# Designing a nanobody against ribosomal protein uL24

The target is large ribosomal subunit protein uL24 from Malacoplasma.

Target sequence: MQRLKKGDKVRVISGSEKGKEGIILQVFPELNTAQVEGVNVRKRHKKANQENQEGGIVDIAVPLNMSKLALIDNKAKGKTTRIKYGFDKNNKKVRISKISNSEIGSK

Starting nanobody, numbered sequentially: QVQLVESGGGLVQPGGSLRLSCAASGFSLSDYFMIWVRQAPGKGPEWIAYIYDELPENRDDSTKGRFTISRDNAKNTLYLQMTSLKPEDTALYYCARLGIYDGGRTYRGPGTQVTVSS

In silico complex, binder last:
């Protein structure tokens, strides 16, 4: 089970982007990296092709190592938290904030 | 079919140099976010550098200034020029294409082994 997932709110805890916060746009589990909205943003020329039909200059959130990211727990006043794993009432594995003891991603 | 095949690895002495190649087929390298990654036994993958739209960037401080990513669009080949090699650089090196814009599929090659030893 991935520690961090698309849609998680995270804070950068090391490197040149330290202190920035954003929503995970995509994870690359095979590389242990993630794209975070507003983090590590670069302007790049995007060529139009069969897979990218719209070209031009775009902002790209360059992926960064997930070890530089900490999960933000909104139920703990926006503090960063470590997670533990538990099971919901349907015996599915879920992520639980160690600070709030709440399931990550529950409303 | 998308394929990536690395070559140029081998045994090299500390302080030596190697140039790794990654031959791509089934797509044009210049249209995609391309990276080099290494993985030593017992460690997770380490993202070294990427190139997109002719603008390379080294992602790993331990190789910054020693490793340079580049490509040759006419040969559809990605390169990693490695200099001042250290025993710590011993790893399986592979290239990958990331689906960075649309959550697309990641493609990687089988890798080429680099061993830095006396």
């Amino acid at each position: 089970m991935q520690r961090l997932k698309k849609g998680d709110k995270v804070r950068v805890i090391s490197g040149s982007e330290k202190g920035k916060e954003g929503i995970i746009l995509q994870v690359f589990p095979e590389l242990n990296t993630a794209q975070v909205e507003g983090v590590n943003v670069r302007k790049r020329h995007k060529k139009a092709n069969q897979e990218n039909q719209e070209g031009g200059i775009v902002d790209i959130a360059v992926p960064l190592n997930m070890s530089k990211l900490a999960l933000i727990d909104n139920k703990a006043k926006g503090k960063t938290t470590r997670i533990k794993y538990g099971f919901d009432k349907n015996n599915k594995k879920v992520r639980i904030s160690k600070i709030s003891n709440s399931e990550i991603g529950s409303k | 079919q998308v394929q990536l095949v690395e070559s140029g690895g081998g045994l090299v002495q500390p302080g030596g140099s190697l140039r790794l190649s990654c031959a791509a087929s089934g797509f044009s390298l210049s249209d995609y976010f391309m990276i080099w990654v290494r993985q030593a036994p017992g460690k997770g993958p380490e993202w070294i550098a990427y190139i997109y739209d002719e603008l390379p960037e080294n992602r790993d401080d331990s190789t910054k200034g020693r490793f340079t990513i580049s490509r040759d669009n006419a040969k559809n080949t990605l390169y990693l020029q490695m200099t001042s090699l250290k025993p710590e650089d011993t790893a399986l090196y592979y290239c990958a294409r990331l689906g960075i814009y649309d959550g697309g599929r990641t493609y990687r090659g089988p890798g080429t082994q680099v061993t830095v030893s006396s």

All structures and outcomes here come from computation, not experiment.

## Mutant 1

Does changing the binder's glutamate 57 to tyrosine give tighter binding than the starting template?

Prediction: No, weaker binding. Glu57 in CDR2 forms salt bridges with target Arg42 and Arg44. The mutant cannot be placed reliably, plausibly because tyrosine lacks the negative charge. The template stays until a mutant outranks it.

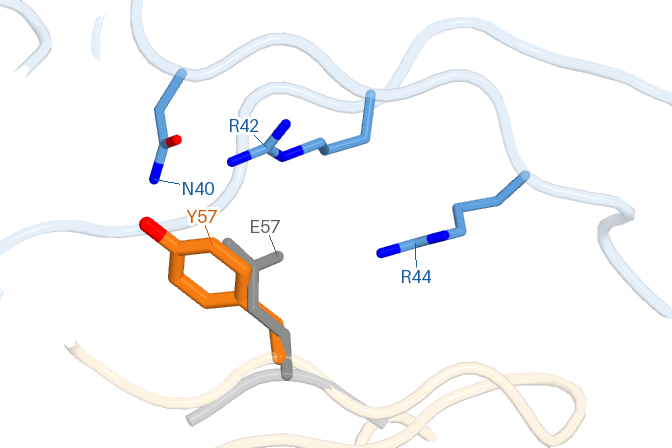
Glutamate 57 to tyrosine, with the old side chain gray, the new one orange, and target Asn40, Arg42 and Arg44 blue. These views use one predicted model apiece and draw its polar contacts as dashes; the description keeps to bonds found in a majority of the models.

## Mutant 2

Is glutamate 57 to aspartate an upgrade over the template?

Prediction: No, a sideways move. The shorter acid keeps the salt bridge to target Arg42 but loses the one to Arg44. Charge appears to matter more than length here.

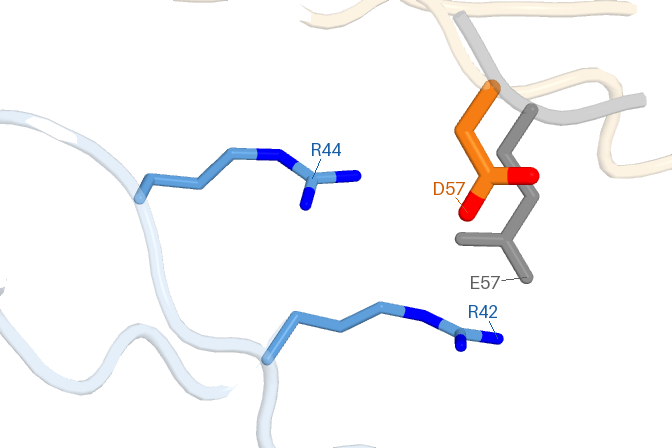
Glutamate 57 to aspartate, beside target Arg42 and Arg44.

## Mutant 3

Would tyrosine 32 to arginine, with glycine 103 to proline, be a step backward?

Prediction: No, more like standing still. Tyr32's hydrogen bond and packing with target Glu51 disappear, as does binder Asp53's salt bridge to target Arg44. Neither new residue makes lasting contact, so those interactions seem dispensable.

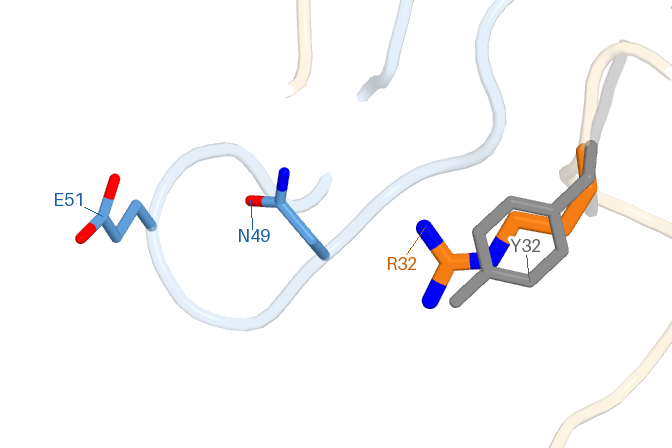
Tyrosine 32 to arginine, near target Asn49 and Glu51.

## Mutant 4

Does serine 30 to glutamate, with leucine 98 to tryptophan, make the better binder?

Prediction: No, a worse one. Ser30 only grazes target Lys47, whereas Leu98 in CDR3 rests against target Phe28 and Leu31. No dependable binding arrangement emerges. Tryptophan may crowd that hydrophobic patch, though neither change is tested alone.

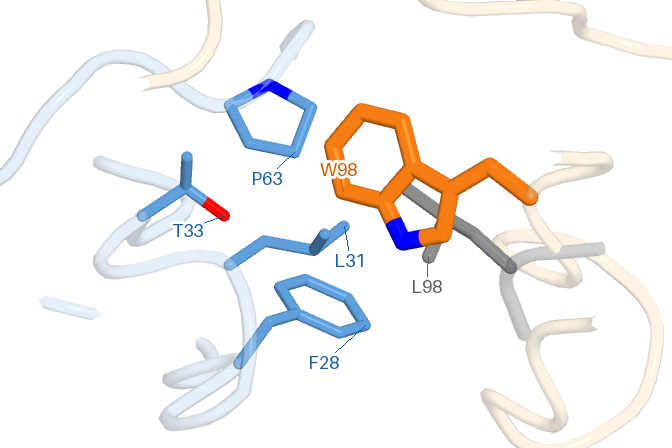
Leucine 98 to tryptophan, among target Phe28, Leu31, Thr33 and Pro63.

## Mutant 5

Evaluate isoleucine 100 to valine: better binder, worse binder, or equivalent?

Prediction: Equivalent. Valine keeps this CDR3 position's backbone hydrogen bond to target Gln35 and its packing against Gln35, Ile60 and Pro63, and adds Phe28. A smaller branched hydrophobe apparently suffices.

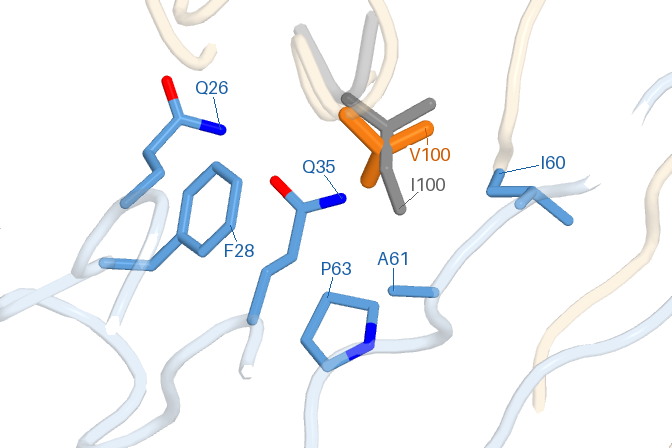
Isoleucine 100 to valine, among target Phe28, Gln35, Ile60 and Pro63.

## Mutant 6

Does aspartate 31 to asparagine, with glutamate 54 to aspartate, tighten binding?

Prediction: Yes, it binds more tightly. Asp31 in CDR1 lies against target Asn49, while Asn31 only brushes Asn49 and Lys47. Neither acid at binder position 54 makes steady contact, so the contacts do not explain the gain. Both changes enter the template.

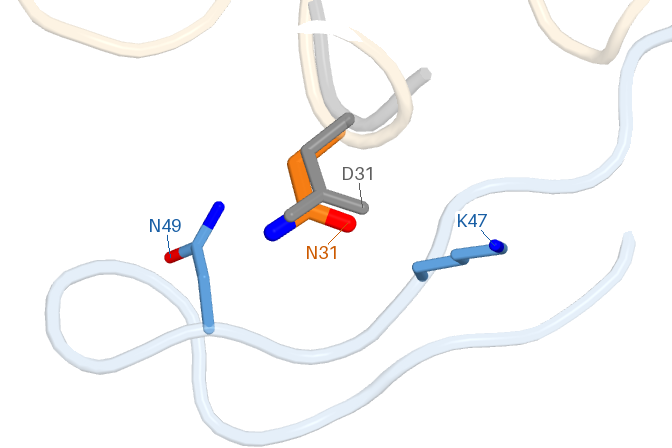
Aspartate 31 to asparagine, near target Lys47 and Asn49.

## Mutant 7

Is serine 30 to aspartate, with asparagine 31 to proline, an upgrade?

Prediction: No, a sideways move. Asp30 turns a glancing contact with target Lys47 into a salt bridge, while Pro31 has no regular partner. An added charge pair does not guarantee a gain.

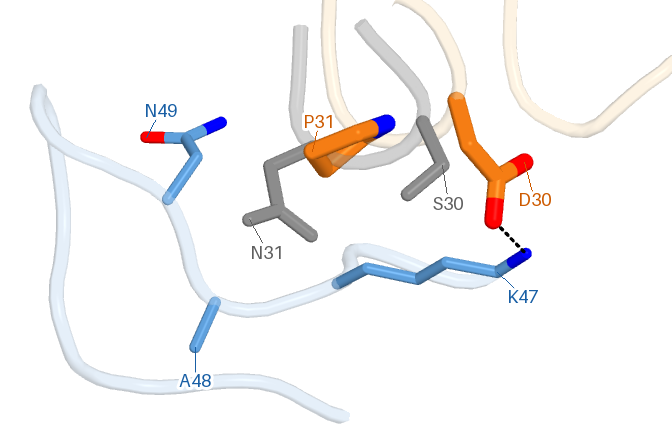
Serine 30 to aspartate and asparagine 31 to proline, beside target Lys47, Ala48 and Asn49.

## Mutant 8

Would aspartate 53 to glycine be a step backward?

Prediction: No, a step forward. This CDR2 position gives up packing against target Arg44 and His45 and a hydrogen bond to the His45 backbone. Binder Ser28 and Ser30, however, gain hydrogen bonds to target Glu51 and Asn49, respectively. Glycine's flexibility may let the loops settle better. Gly53 joins the template.

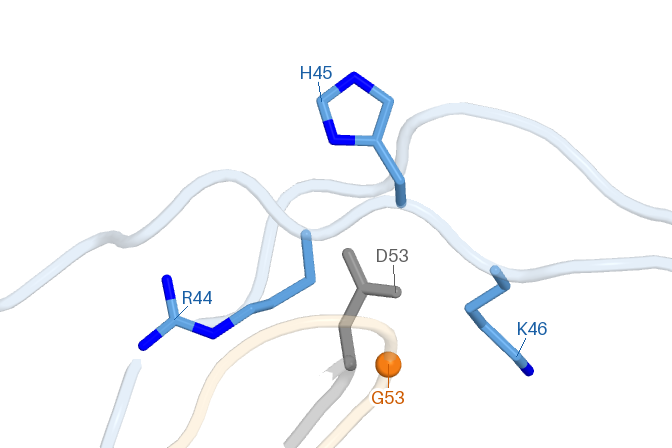
Aspartate 53 to glycine, beside target Arg44, His45 and Lys46.

## Mutant 9

Does tyrosine 32 to phenylalanine, with tyrosine 50 to phenylalanine, make the better binder?

Prediction: No, a comparable one. Position 32 loses only a faint contact with target Glu51. Phe50 drops the hydrogen bond to target Arg44 but still meets Val62, suggesting that neither hydroxyl is essential.

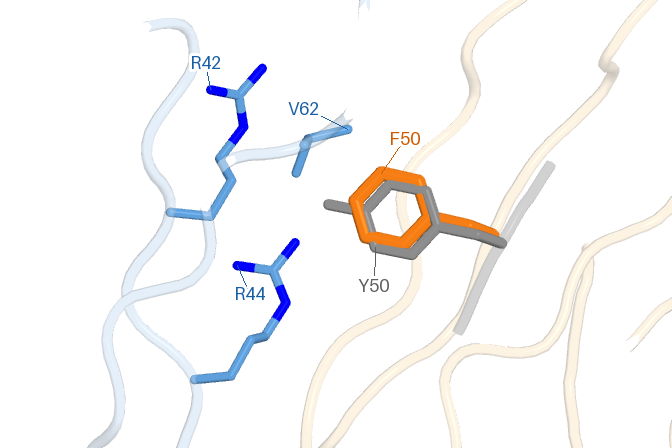
Tyrosine 50 to phenylalanine, near target Arg42, Arg44 and Val62.

## Mutant 10

Evaluate aspartate 54 to glutamate: better, worse, or equivalent?

Prediction: A far worse binder. In the current template, Asp54 hydrogen bonds to the backbone of target His45 through both its own backbone and its side chain. Glutamate loses the side-chain bond, probably because its extra methylene misplaces the carboxylate.

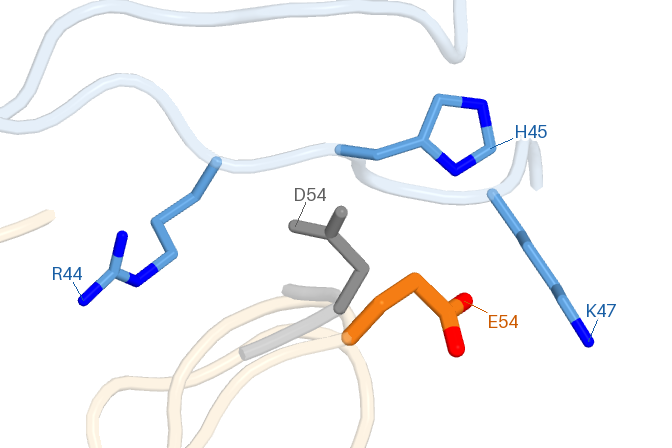
Aspartate 54 to glutamate, beside target Arg44, His45 and Lys47.

## Mutant 11

Does tyrosine 50 to tryptophan, with glycine 103 to aspartate, tighten binding?

Prediction: Yes, it binds more tightly. Trp50 in CDR2 trades a hydrogen bond to target Arg44 for packing against Arg42 and Arg44, while keeping Val62. Asp103 has no steady partner. Broad aromatic rings suit arginine, making tryptophan the likelier cause, although its effect is not isolated. The template takes both changes.

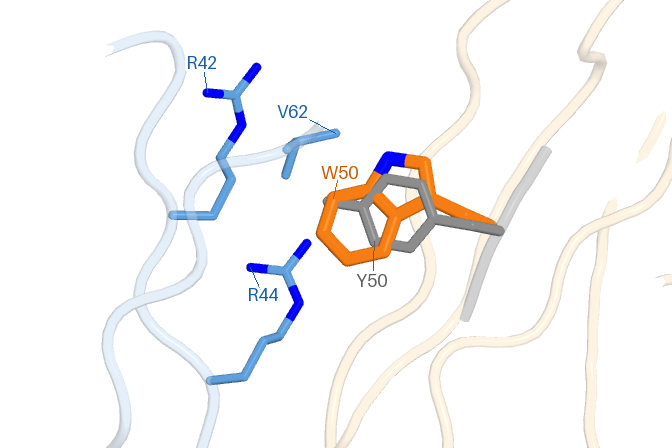
Tyrosine 50 to tryptophan, near target Arg42, Arg44 and Val62.

## Mutant 12

Is glycine 104 to proline an upgrade?

Prediction: No, a large downgrade. Gly104 in CDR3 merely skims target Gln26, Val27 and Phe28, yet the mutant finds no reliable placement. Proline may forbid a backbone shape that the loop needs.

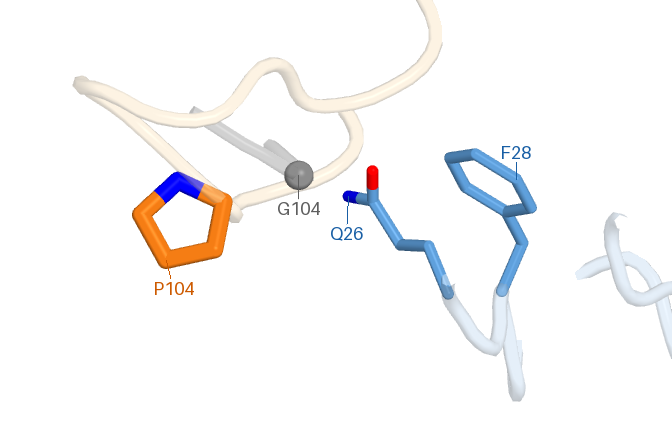
Glycine 104 to proline, near target Gln26 and Phe28.

## Mutant 13

Would leucine 55 to aspartate, with threonine 106 to lysine, be a step backward?

Prediction: Yes, binding worsens sharply. Leu55 lies against target Arg44 and makes a backbone hydrogen bond to it, while Thr106 grazes target Phe28 and Glu30. The mutant's placement is uncertain. Lost leucine packing could be responsible, but so could the lysine.

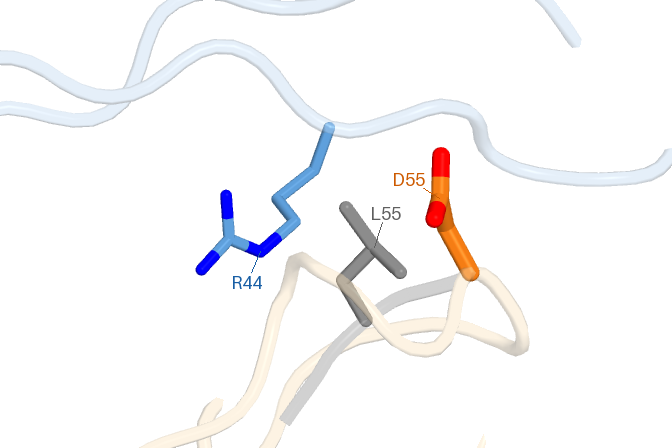
Leucine 55 to aspartate, overlaid on the template's pose beside target Arg44.

## Mutant 14

Does tyrosine 52 to threonine make the better binder?

Prediction: No, a much worse one. Tyr52 in CDR2 spans target Arg44, Lys46 and Ile60 and hydrogen bonds to Lys46. Threonine retains only Arg44 and seems too small to cover this surface.

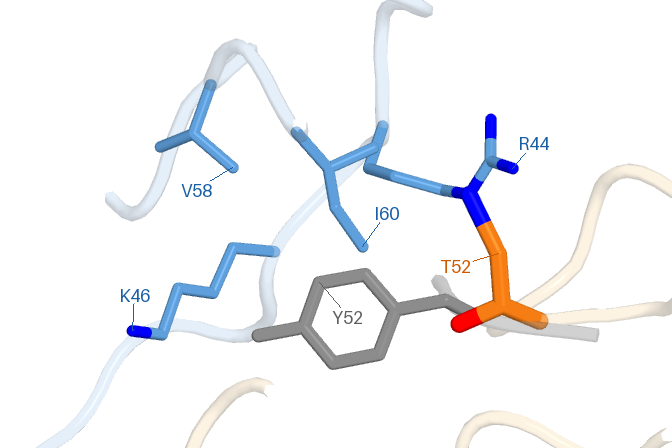
Tyrosine 52 to threonine, among target Arg44, Lys46, Val58 and Ile60.

## Mutant 15

Evaluate glutamate 57 to tyrosine on the current template: better, worse, or equivalent?

Prediction: A far worse binder. The salt bridges to target Arg42 and Arg44 vanish, and tyrosine hardly reaches Arg42. This again suggests that the position needs an acid.

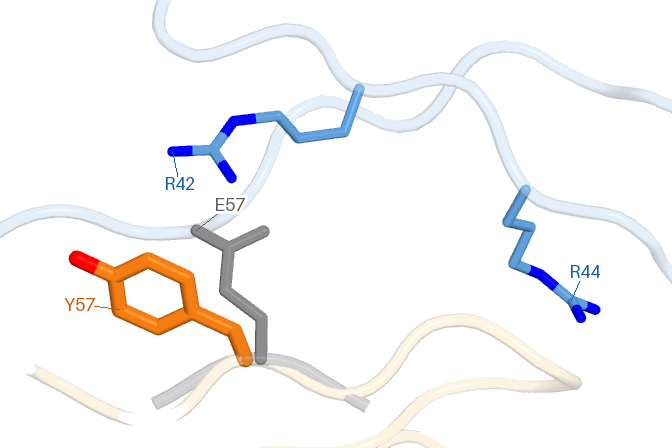
Glutamate 57 to tyrosine, beside target Arg42 and Arg44.

## Mutant 16

Does glycine 53 to glutamine tighten binding?

Prediction: No, it binds about as tightly. Gln53 packs against target Lys46, which glycine only brushes, but binder Tyr52 loses its hold on that lysine. The effects may cancel, and glycine is evidently not the only acceptable residue here.

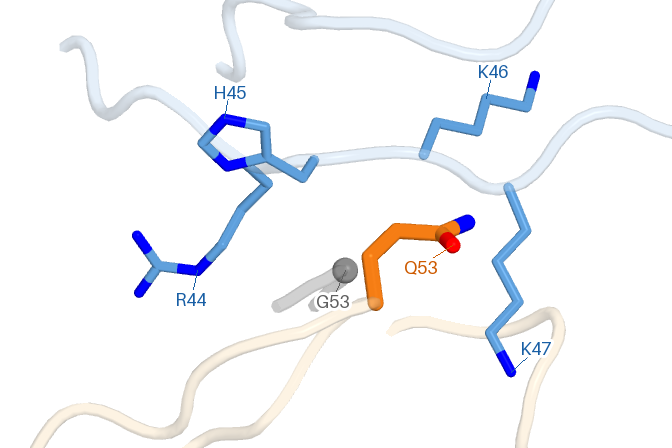
Glycine 53 to glutamine, near target Arg44, His45, Lys46 and Lys47.

## Mutant 17

Is serine 28 to asparagine, with tyrosine 101 to leucine, an upgrade?

Prediction: No, a sideways move. Leucine gives up Tyr101's packing against target Leu25, Gln35 and Ile60, plus hydrogen bonds to Gln35 and the Ala61 backbone. In possible compensation, Asn28 settles against target Glu51, and the backbones of binder Gly99 and Ile100 bond to target Gln26.

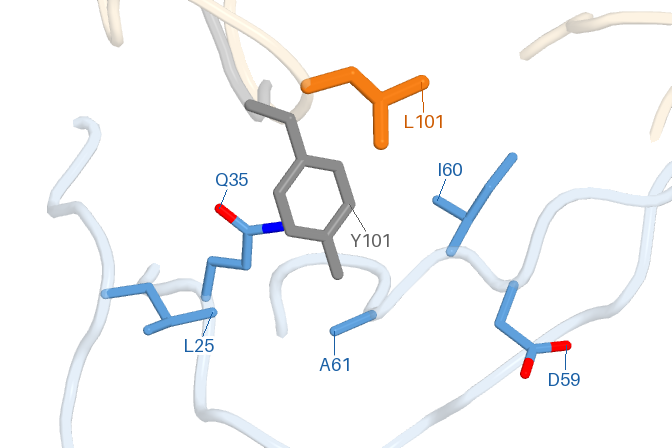
Tyrosine 101 to leucine, among target Leu25, Gln35, Ile60 and Ala61.

## Mutant 18

Would aspartate 54 to glutamate, with isoleucine 100 to threonine, be a step backward?

Prediction: Yes, binding worsens greatly. Asp54 holds target His45, and Ile100 sits against target Phe28, Gln35 and Pro63. The mutant yields no trustworthy complex. Glu54 alone is very damaging in mutant 10, so any added cost of the polar threonine is unknown.

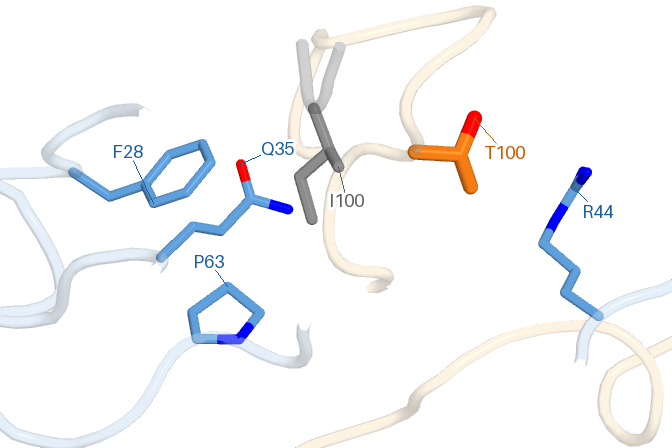
Isoleucine 100 to threonine, among target Phe28, Gln35, Arg44 and Pro63.

## What this target wants from a binder

The best design is mutant 11, predicted to bind far better than the start and modelled with a confident interface. It carries aspartate 31 to asparagine, tyrosine 50 to tryptophan, aspartate 53 to glycine, glutamate 54 to aspartate and glycine 103 to aspartate.

Final sequence: QVQLVESGGGLVQPGGSLRLSCAASGFSLSNYFMIWVRQAPGKGPEWIAWIYGDLPENRDDSTKGRFTISRDNAKNTLYLQMTSLKPEDTALYYCARLGIYDDGRTYRGPGTQVTVSS

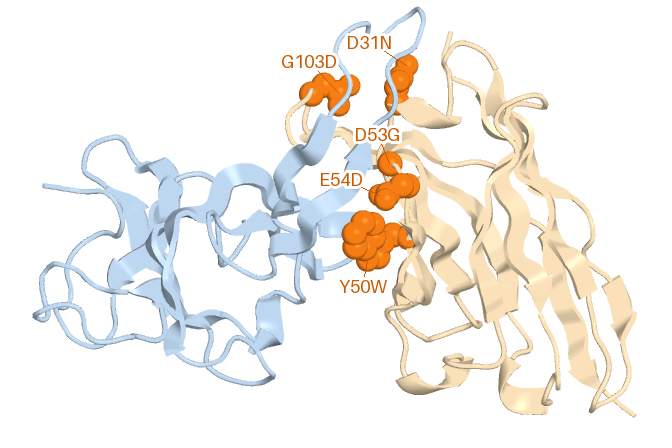
The final complex, with the target pale blue, the binder pale orange and side chains that differ from the start as orange spheres.

The predictions favor a CDR2 fitted to the target's basic stretch from Arg42 to Lys46. That means large aromatics at binder positions 50 and 52, glycine or glutamine at 53, aspartate at 54, an acid at 57 and probably leucine at 55.

The favored design also covers the target's hydrophobic Phe28, Leu31 and Pro63, using framework Val37, Pro45 and Trp47, which are never varied, and CDR3 Leu98 and Ile100. Valine also serves at 100, and CDR1 tolerates several substitutions.

The predictions argue against threonine at binder position 52, glutamate at 54, tyrosine at 57 and proline at 104. Aspartate at 55 and tryptophan at 98 are also suspect, though each appears only alongside another change.